# Design review: a minibinder against a Nocardia LURP-one-related family protein

Target sequence, possibly one domain of the protein: MRFVMRQRVLSLGQDYWVTDSAGNRVFLVDGKVLTFRRRFQLRGPGGEIYAVAHRRLIALRDTMVVRSGGRHAATVRTKLFSPVRHSFTIALANGERWVARGDLIEKNNTLEGPQGVVAHTSHRWFRIRDSYGVEIYHPDVPLALALVVCIDEMVAAERARE

Starting binder, 77 residues: NVIYIVLKFGNYEIKMKIVKKDGYLEFDVTATYKDENGKKRTAKVKFTMPYRSDLTIEEILDRVDDELFDELDKQEQ

The two are predicted to dock like this:
């Protein structure tokens, strides 16, 4: 299933709608910056909360944590001492590790789990300014989408510090 | 066996007292920060975790961050 994402609206302090290819609103990325804590909620059109992600305040390396149903679901951390800029580790609560392959800056990449491609990100499907496409192959669509948002935010933050 | 740690992350100062007991660690953590209006704010959490000889600093900091995030979230409700 393919979604249209906004290519960084600013930090996590603003919200935006994720749409399908026909322009229907499917998810709301509801960002908040509360007392220098950065987080977002992934919500449905009726306001239901599918996932909550936040940047850790205390960490040795830049880290975002995703919760679903009040439980820990995944952790995304930047790699220390990596020869590749914008490298991340993705650890799921179920013990799986996912990897990002390709160009995270230009939004031409995949997230891959032990059972194959989880998400494919591309500009080429939709020619909408400040937007990119994501196709999700994983059965937990909100979790996969939340992780794409986390990586996008972490890449944007790293680039802002360069 | 008592350790005192002071960490600074952005606009936060975090003071931790960590006491090793038989089989577990006790934490007394205070985060102090200035809010957007410059007003000084404080969050305090106390908790324990099981001791393991292979505990990493990252695991410890993750737990402290979880507890502080939950406390800060409560204060905003």
């Amino acid at each position: 299933m393919r979604f249209v994402m906004r290519q960084r609206v600013l930090s996590l302090g603003q919200d935006y709608w994720v749409t399908d290819s026909a322009g229907n609103r499917v998810f709301l990325v509801d960002g908040k910056v509360l007392t220098f804590r950065r987080r977002f909620q992934l919500r449905g059109p009726g306001g239901e909360i599918y996932a909550v992600a936040h940047r850790r305040l205390i960490a040795l390396r830049d880290t975002m944590v995703v919760r679903s149903g009040g439980r820990h679901a995944a952790t995304v951390r930047t790699k220390l001492f990596s020869p590749v800029r914008h490298s991340f580790t993705i650890a799921l609560a179920n013990g799986e590790r996912w990897v990002a392959r390709g160009d995270l800056i230009e939004k031409n990449n995949t997230l891959e789990g032990p059972q194959g491609v989880v998400a494919h990100t591309s500009h080429r499907w939709f020619r909408i300014r400040d937007s990119y496409g994501v196709e999700i192959y994983h059965p937990d669509v909100p979790l996969a989408l939340a992780l794409v948002v986390c990586i996008d935010e972490m890449v944007a933050a790293e680039r802002a510090r360069e | 066996n008592v350790i005192y740690i002071v960490l600074k992350f952005g606009n936060y100062e975090i003071k931790m007292k960590i006491v090793k007991k038989d089989g577990y660690l006790e934490f007394d953590v205070t985060a102090t920060y200035k809010d957007e209006n410059g007003k000084k704010r404080t969050a305090k959490v106390k908790f324990t975790m099981p001791y393991r000889s292979d505990l990493t600093i990252e695991e410890i900091l993750d737990r402290v961050d979880d507890e502080l995030f939950d406390e800060l979230d409560k204060q905003e409700q």

The site lay mostly on two target loops, L34 to R37 and R56 to R61, with R39, H54 and R77 contributed by strands. It mixed arginines with the hydrophobic target residues F36, L57, I58 and L60, and the binder met it with a helix and parts of its strands. All structures and binding effects described here were inferred by computation, and none was observed experimentally.

Each variant was made from the current lead, the best design up to that point, and compared with it. Residues belong to the binder unless marked as the target's.

## The helix face

The first variant combined M16I, I57L and F69M. M16 had no lasting target contact, I57 grazed target L60, and F69 lay against target R39 and H54. Together, the swaps increased the binder's predicted affinity, and this variant became the current lead. Binder L57 settled against target L60, M69 moved to target L57, and I16 stayed off the target. Better matching of aliphatic surfaces may explain the gain, though no single swap could be credited.

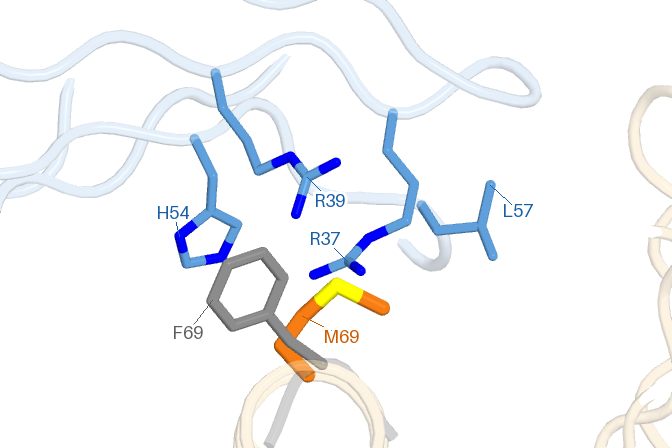
F69M is shown with the old side chain in gray, the new one in orange, and target R37, R39, H54 and L57 in blue. The close-ups each come from a single predicted structure, whose polar contacts are dashed; the text counts only contacts that most of the models share.

Next came E58D and L72I. E58 had rested on target L60 and formed salt bridges with target R61 and R77, while L72 leaned on target R37. With these swaps installed, the design was predicted to be a far inferior binder. It could not be placed reliably on the target, so its contacts were unknown. Aspartate keeps the charge but is one methylene shorter and may have fallen short of the arginines; beta-branched isoleucine also suits a helix less well than leucine.

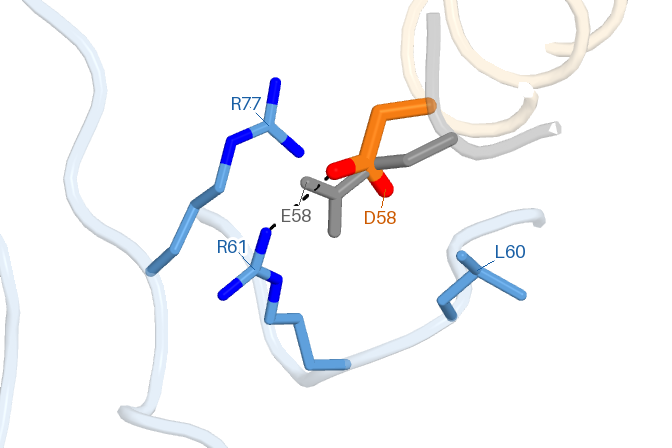
E58D is shown with target L60, R61 and R77.

N11L and E58H changed a loop residue that brushed target T35 and F36, along with the same arginine-bridging glutamate. Modelled binding, given this pair, dropped sharply, and no dependable binding mode emerged. Losing the negative charge beside target R61 and R77 was a plausible cause, although N11L was not tested separately.

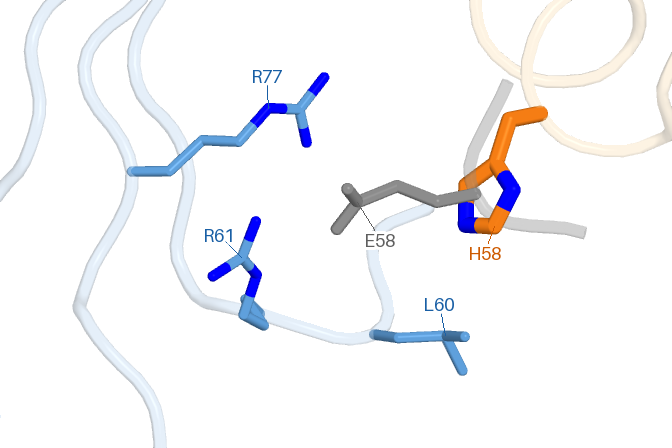
E58H appears beside target L60, R61 and R77.

L68F and E76Y replaced a leucine at the fringe of target I58 and a glutamate paired with target R37 and R39. The combination was about binding-neutral in the prediction and was not kept. F68 lay against target L57 and I58, and Y76 against target T35 and F36, while Y12 lost its hold on target T35 and R37. The added packing may have roughly offset the lost polar interactions.

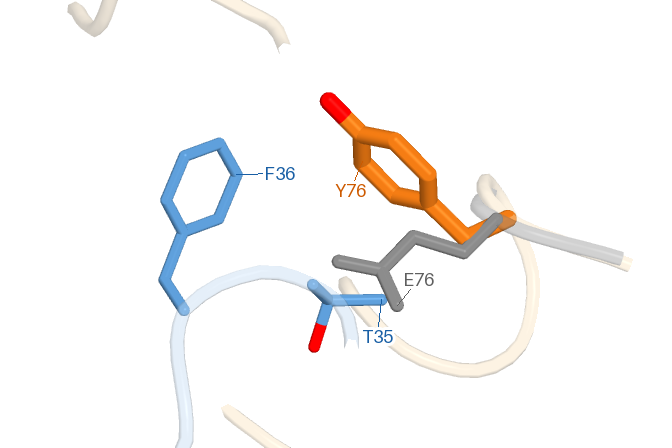
E76Y is shown with target T35 and F36, with the old binder laid onto the new pose.

T42I and M69E altered a strand residue with no regular target partner and the methionine resting on target L57. The changes greatly decreased computed affinity. E69 formed a salt bridge with target R37 and touched target H54 and L57, but Y12 let go of target T35 and R37. Stripping water from a carboxylate beside a leucine may have cost more than the new ion pair returned.

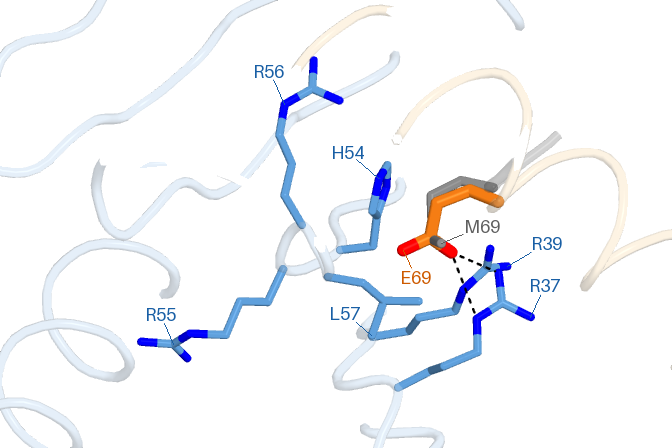
M69E is drawn among target R37, R39, H54, R55, R56 and L57.

## Around the target's R56 to I58 segment

Y12F, E58K and D65N were made together. Y12 had hydrogen-bonded to target T35 and touched target R37 and L57, and E58 had bridged target R61 and R77. D65 had paired with target R56 and hydrogen-bonded to the backbone of target L57 and I58. With all three installed, the design was expected to prove a much poorer binder, and its position on the target was uncertain. The variant removed a hydroxyl, neutralized one acid and turned another into a positive charge facing arginines, any of which could have contributed.

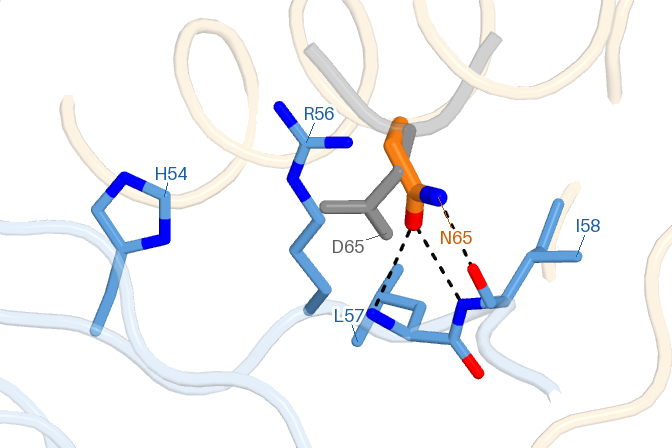
D65N is shown with target H54, R56, L57 and I58.

D66E and M69Q changed another salt-bridge partner of target R56 and the side chain covering target L57. Predicted binding fell steeply, leaving no trustworthy complex to inspect. A polar amide may have been a poor substitute for methionine against leucine, or the longer acid may have fitted target R56 less well.

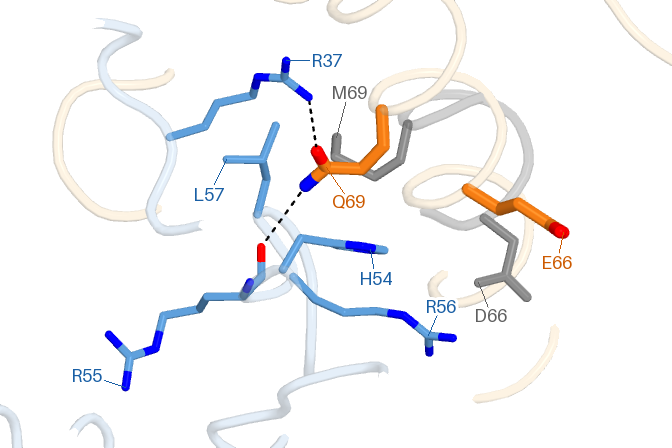
M69Q and D66E appear with target R37, H54, R55, R56 and L57.

T32K and V64A involved a strand residue without a persistent target contact and a helix residue that only skimmed target I58. The pair was a predicted gain for binding and was carried into the current lead. K32 stayed clear of the target, while A64, I16 and L68 all now closed around target I58, although Y12 gave up target T35 and R37. Alanine is smaller than valine and more favorable in a helix, so it may have let target I58 seat more deeply; a contribution from T32K could not be excluded.

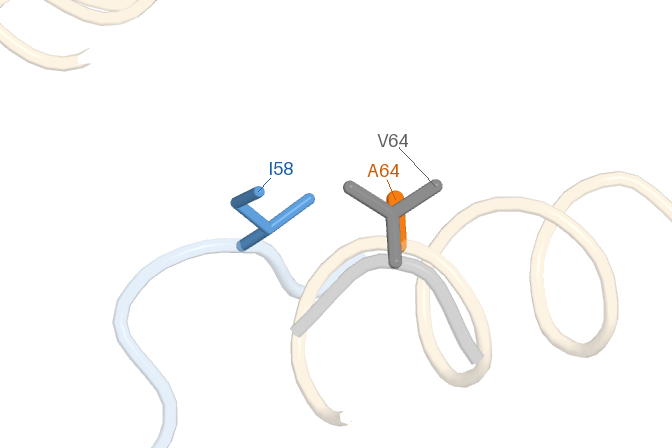
V64A is shown next to target I58.

L7I, L61F and D65R all changed residues touching target I58. L61 also met target L60, and D65 held target R56 and the adjoining backbone. These swaps severely decreased predicted affinity, and no reliable docking resulted. Arginine would be expected to repel target R56 and cannot accept backbone hydrogen bonds as aspartate does, while phenylalanine may have crowded the pocket.

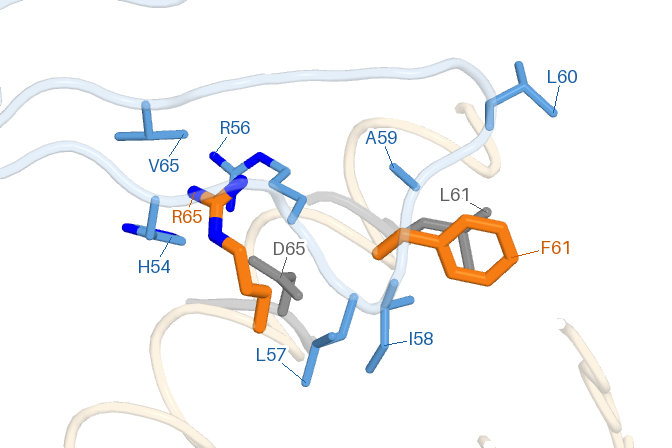
D65R and L61F are shown with target R56, L57, I58 and L60 and their neighbors, with the variant laid onto the earlier design's pose.

F9L and M69N replaced two residues lying against target L57, of which M69 also reached target H54. So modified, the design was modelled as an inferior binder. L9 made only glancing contact with target L57 and I58. N69 kept target H54 and hydrogen-bonded to target R37 but left target L57, and L68 came off target I58. The new hydrogen bonds apparently did not make up for the thinner hydrophobic cover.

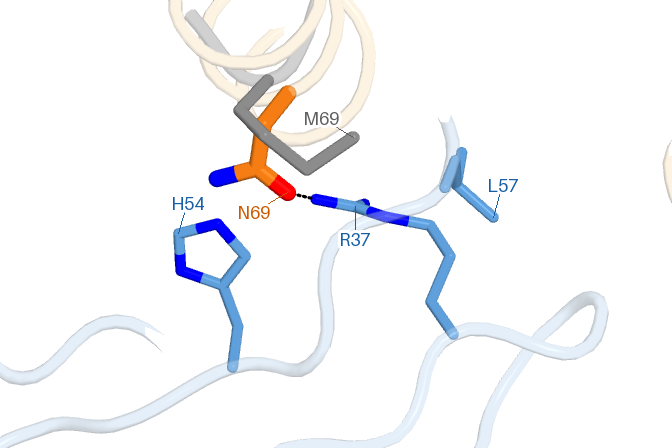
M69N is drawn with target R37, H54 and L57.

E58L, A64P and M69R changed the acid facing target R61 and R77, the alanine on target I58, and the methionine on target H54 and L57. Computed binding dropped heavily, and the binder had no well-defined placement. Each swap carried a plausible cost: lost salt bridges, a proline interrupting the helix, and a positive charge near an arginine-rich surface.

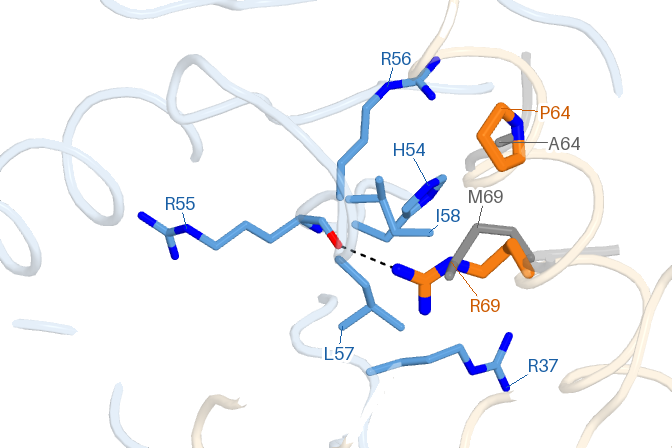
M69R and A64P appear with target R37, H54, R55, R56, L57 and I58.

D66E and L72E lengthened an acid paired with target R56 and replaced the leucine leaning on target R37. Together they were a large predicted loss for binding. Each glutamate formed a salt bridge with its arginine, yet the binder shifted: L7 and I14 left target I58, and F9 slid from target L57 to target A59 and L60. Charge pairing probably could not compensate for the disturbed packing.

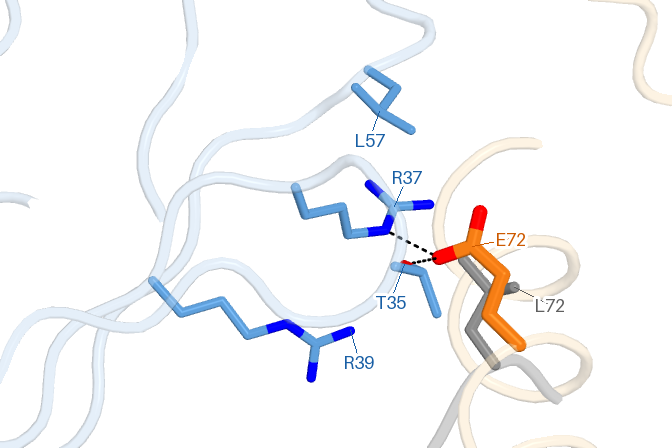
L72E is shown with target T35, R37, R39 and L57.

## The strands and the rim of the interface

I3L and F9A changed the first strand, where I3 had no stable target contact and F9 rested on target L57. The swaps increased the binder's predicted affinity, and both entered the current lead. Neither new residue engaged the target, but I14 now reached target L57 and L72 reached target F36. Removing the bulky ring may have let neighboring side chains fit better, though its effect was not separated from that of I3L.

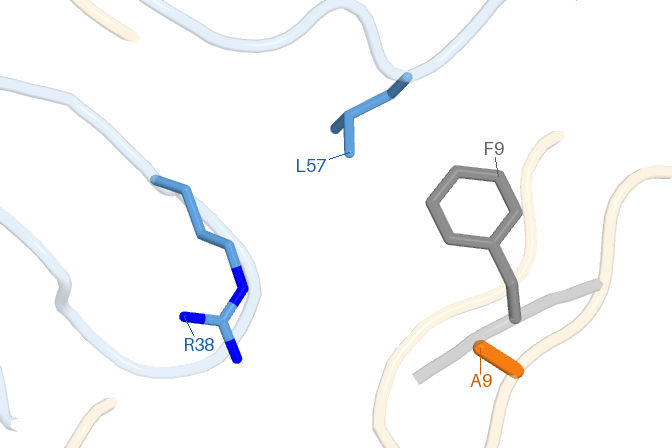
F9A appears with target R38 and L57.

V2T and L7M replaced a valine that had no regular target contact and a leucine touching target I58. With these installed, the design was expected to be a weaker binder. M7 still met target I58 and A9 gained target L57, but Y12 left target F36, E58 left target L60, and a backbone hydrogen bond between D62 and target R56 disappeared. These scattered losses suggested a change in seating, which either swap could have caused.

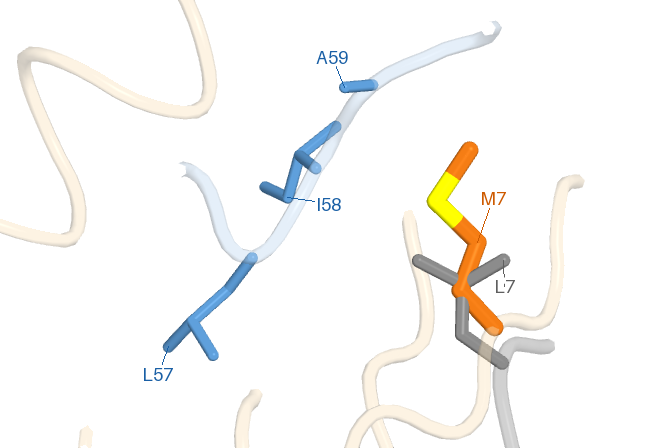
L7M is drawn beside target L57, I58 and A59.

A9E, F27I and S53E all replaced residues without sustained target contacts. Predicted binding stayed about level, and the current lead was retained. The new side chains did not engage the target either, suggesting that extra negative charge offered little without a partner in reach.

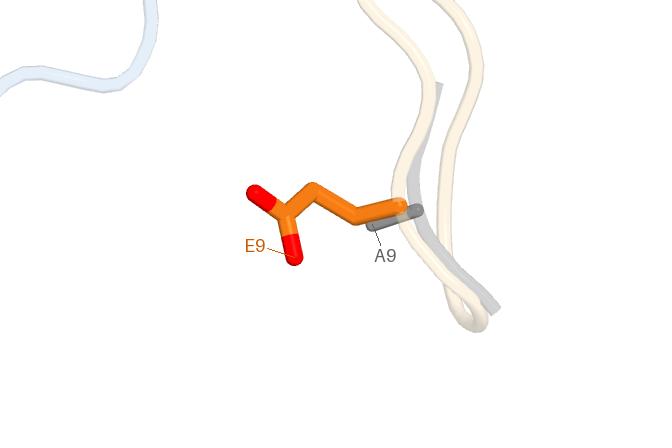
A9E is shown with no target residue close enough to draw.

Y12L, D62Y and L72E spanned strand and helix. Y12 had touched target F36, D62 had bridged target R56 and R77, and L72 had lain against target F36 and R37. The set was a major loss for modelled binding, with no credible arrangement of the complex. Replacing a central acid with a bulky ring while changing the cover on target F36 may have undermined the grip on both loops.

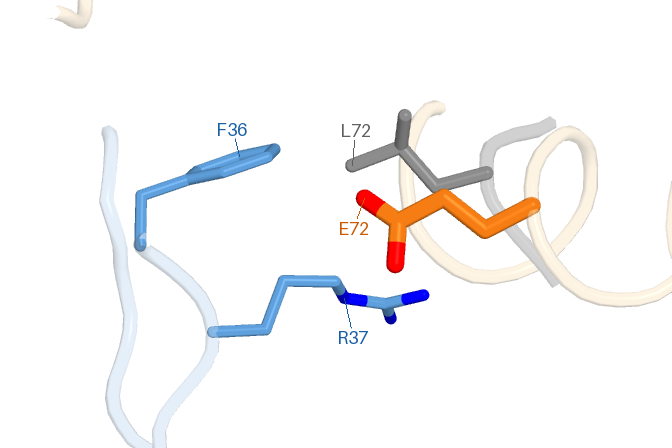
L72E is shown with target F36 and R37, with the variant laid onto the earlier design's pose.

V2T and V6T changed two first-strand valines, neither in steady contact with the target. The pair decreased computed affinity. The threonines also stayed off the target; elsewhere, A9 gained target L57, Y12 and Y33 lost target F36, and E58 lost target L60. Direct contacts did not explain the result. V2T had now appeared in two variants predicted to bind less well, hinting at an indirect effect through the sheet.

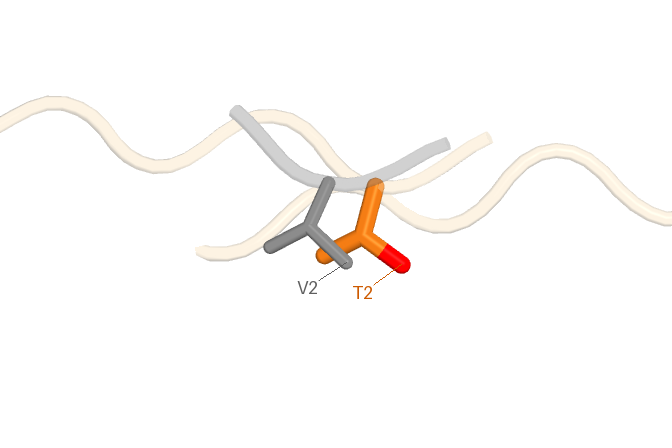
V2T is drawn without target residues, as none lay close enough.

Y4N and S53E altered a strand and a loop position, both lacking a consistent target partner. With them installed, the design was predicted to be a roughly equivalent binder, and they were not adopted. Neither made a new contact, which fitted their position outside the interface.

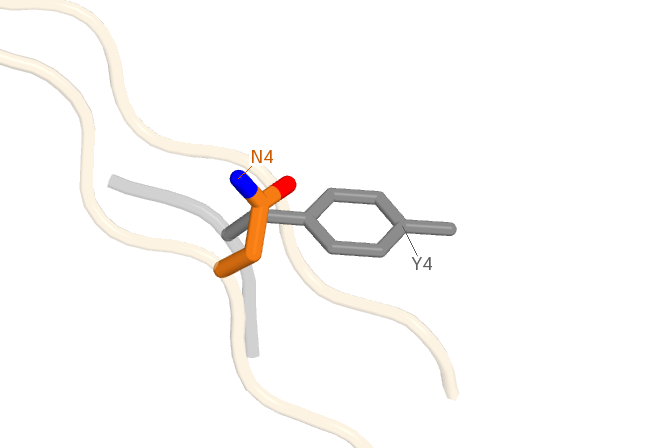
Y4N appears with no target residue near enough to include.

Y4N was also paired with K74R, at a helix position that likewise had no lasting target contact. Modelled binding held about level, and the current lead stood. N4 and R74 remained unengaged, and the lysine-to-arginine swap preserved the charge, which may be why little changed.

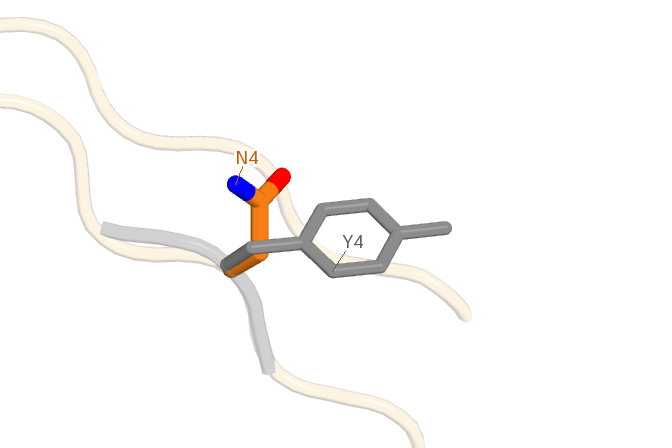
Y4N is shown for this variant, again with no target residue in drawing range.

## The interface as a whole

The best design was the lead established by I3L and F9A, which also carried M16I, T32K, I57L, V64A and F69M. It was predicted to bind far better than the starting binder, and its interface was modelled with confidence.

Final binder: NVLYIVLKAGNYEIKIKIVKKDGYLEFDVTAKYKDENGKKRTAKVKFTMPYRSDLTLEEILDRADDELMDELDKQEQ

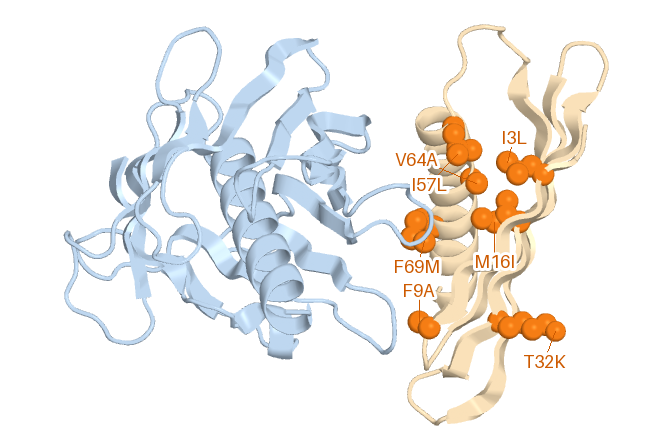
The final complex is shown with the target in pale blue, the binder in pale orange, and side chains that differ from the start as orange spheres.

The predictions favored an acidic helix face matched to the target's arginines. E58 paired with target R61 and R77, D62 with target R56 and R77, and D65 and D66 with target R56, while D65 also held the backbone of target L57 and I58. Every variant that altered one of these acids fared far worse in the predictions, even when it kept the charge, although each carried other swaps too. D73 and E76 extended the pairing toward target R37 and R39, and position 76 tolerated tyrosine alongside L68F.

They also favored a close-fitting hydrophobic pocket for target I58, built from L7, I14, I16, L61, L68 and a small residue at 64. Binder L57 and L61 covered target L60, I14 and M69 covered target L57, and Y12, Y33 and L72 met target F36. Position 9 needed no large side chain. With the caveat that swaps were always tested in groups, the predictions argued against polar or charged residues at 69, glutamate or isoleucine at 72, proline in the helix, threonine in place of the first strand's valines, and any new salt bridge bought at the expense of hydrophobic packing.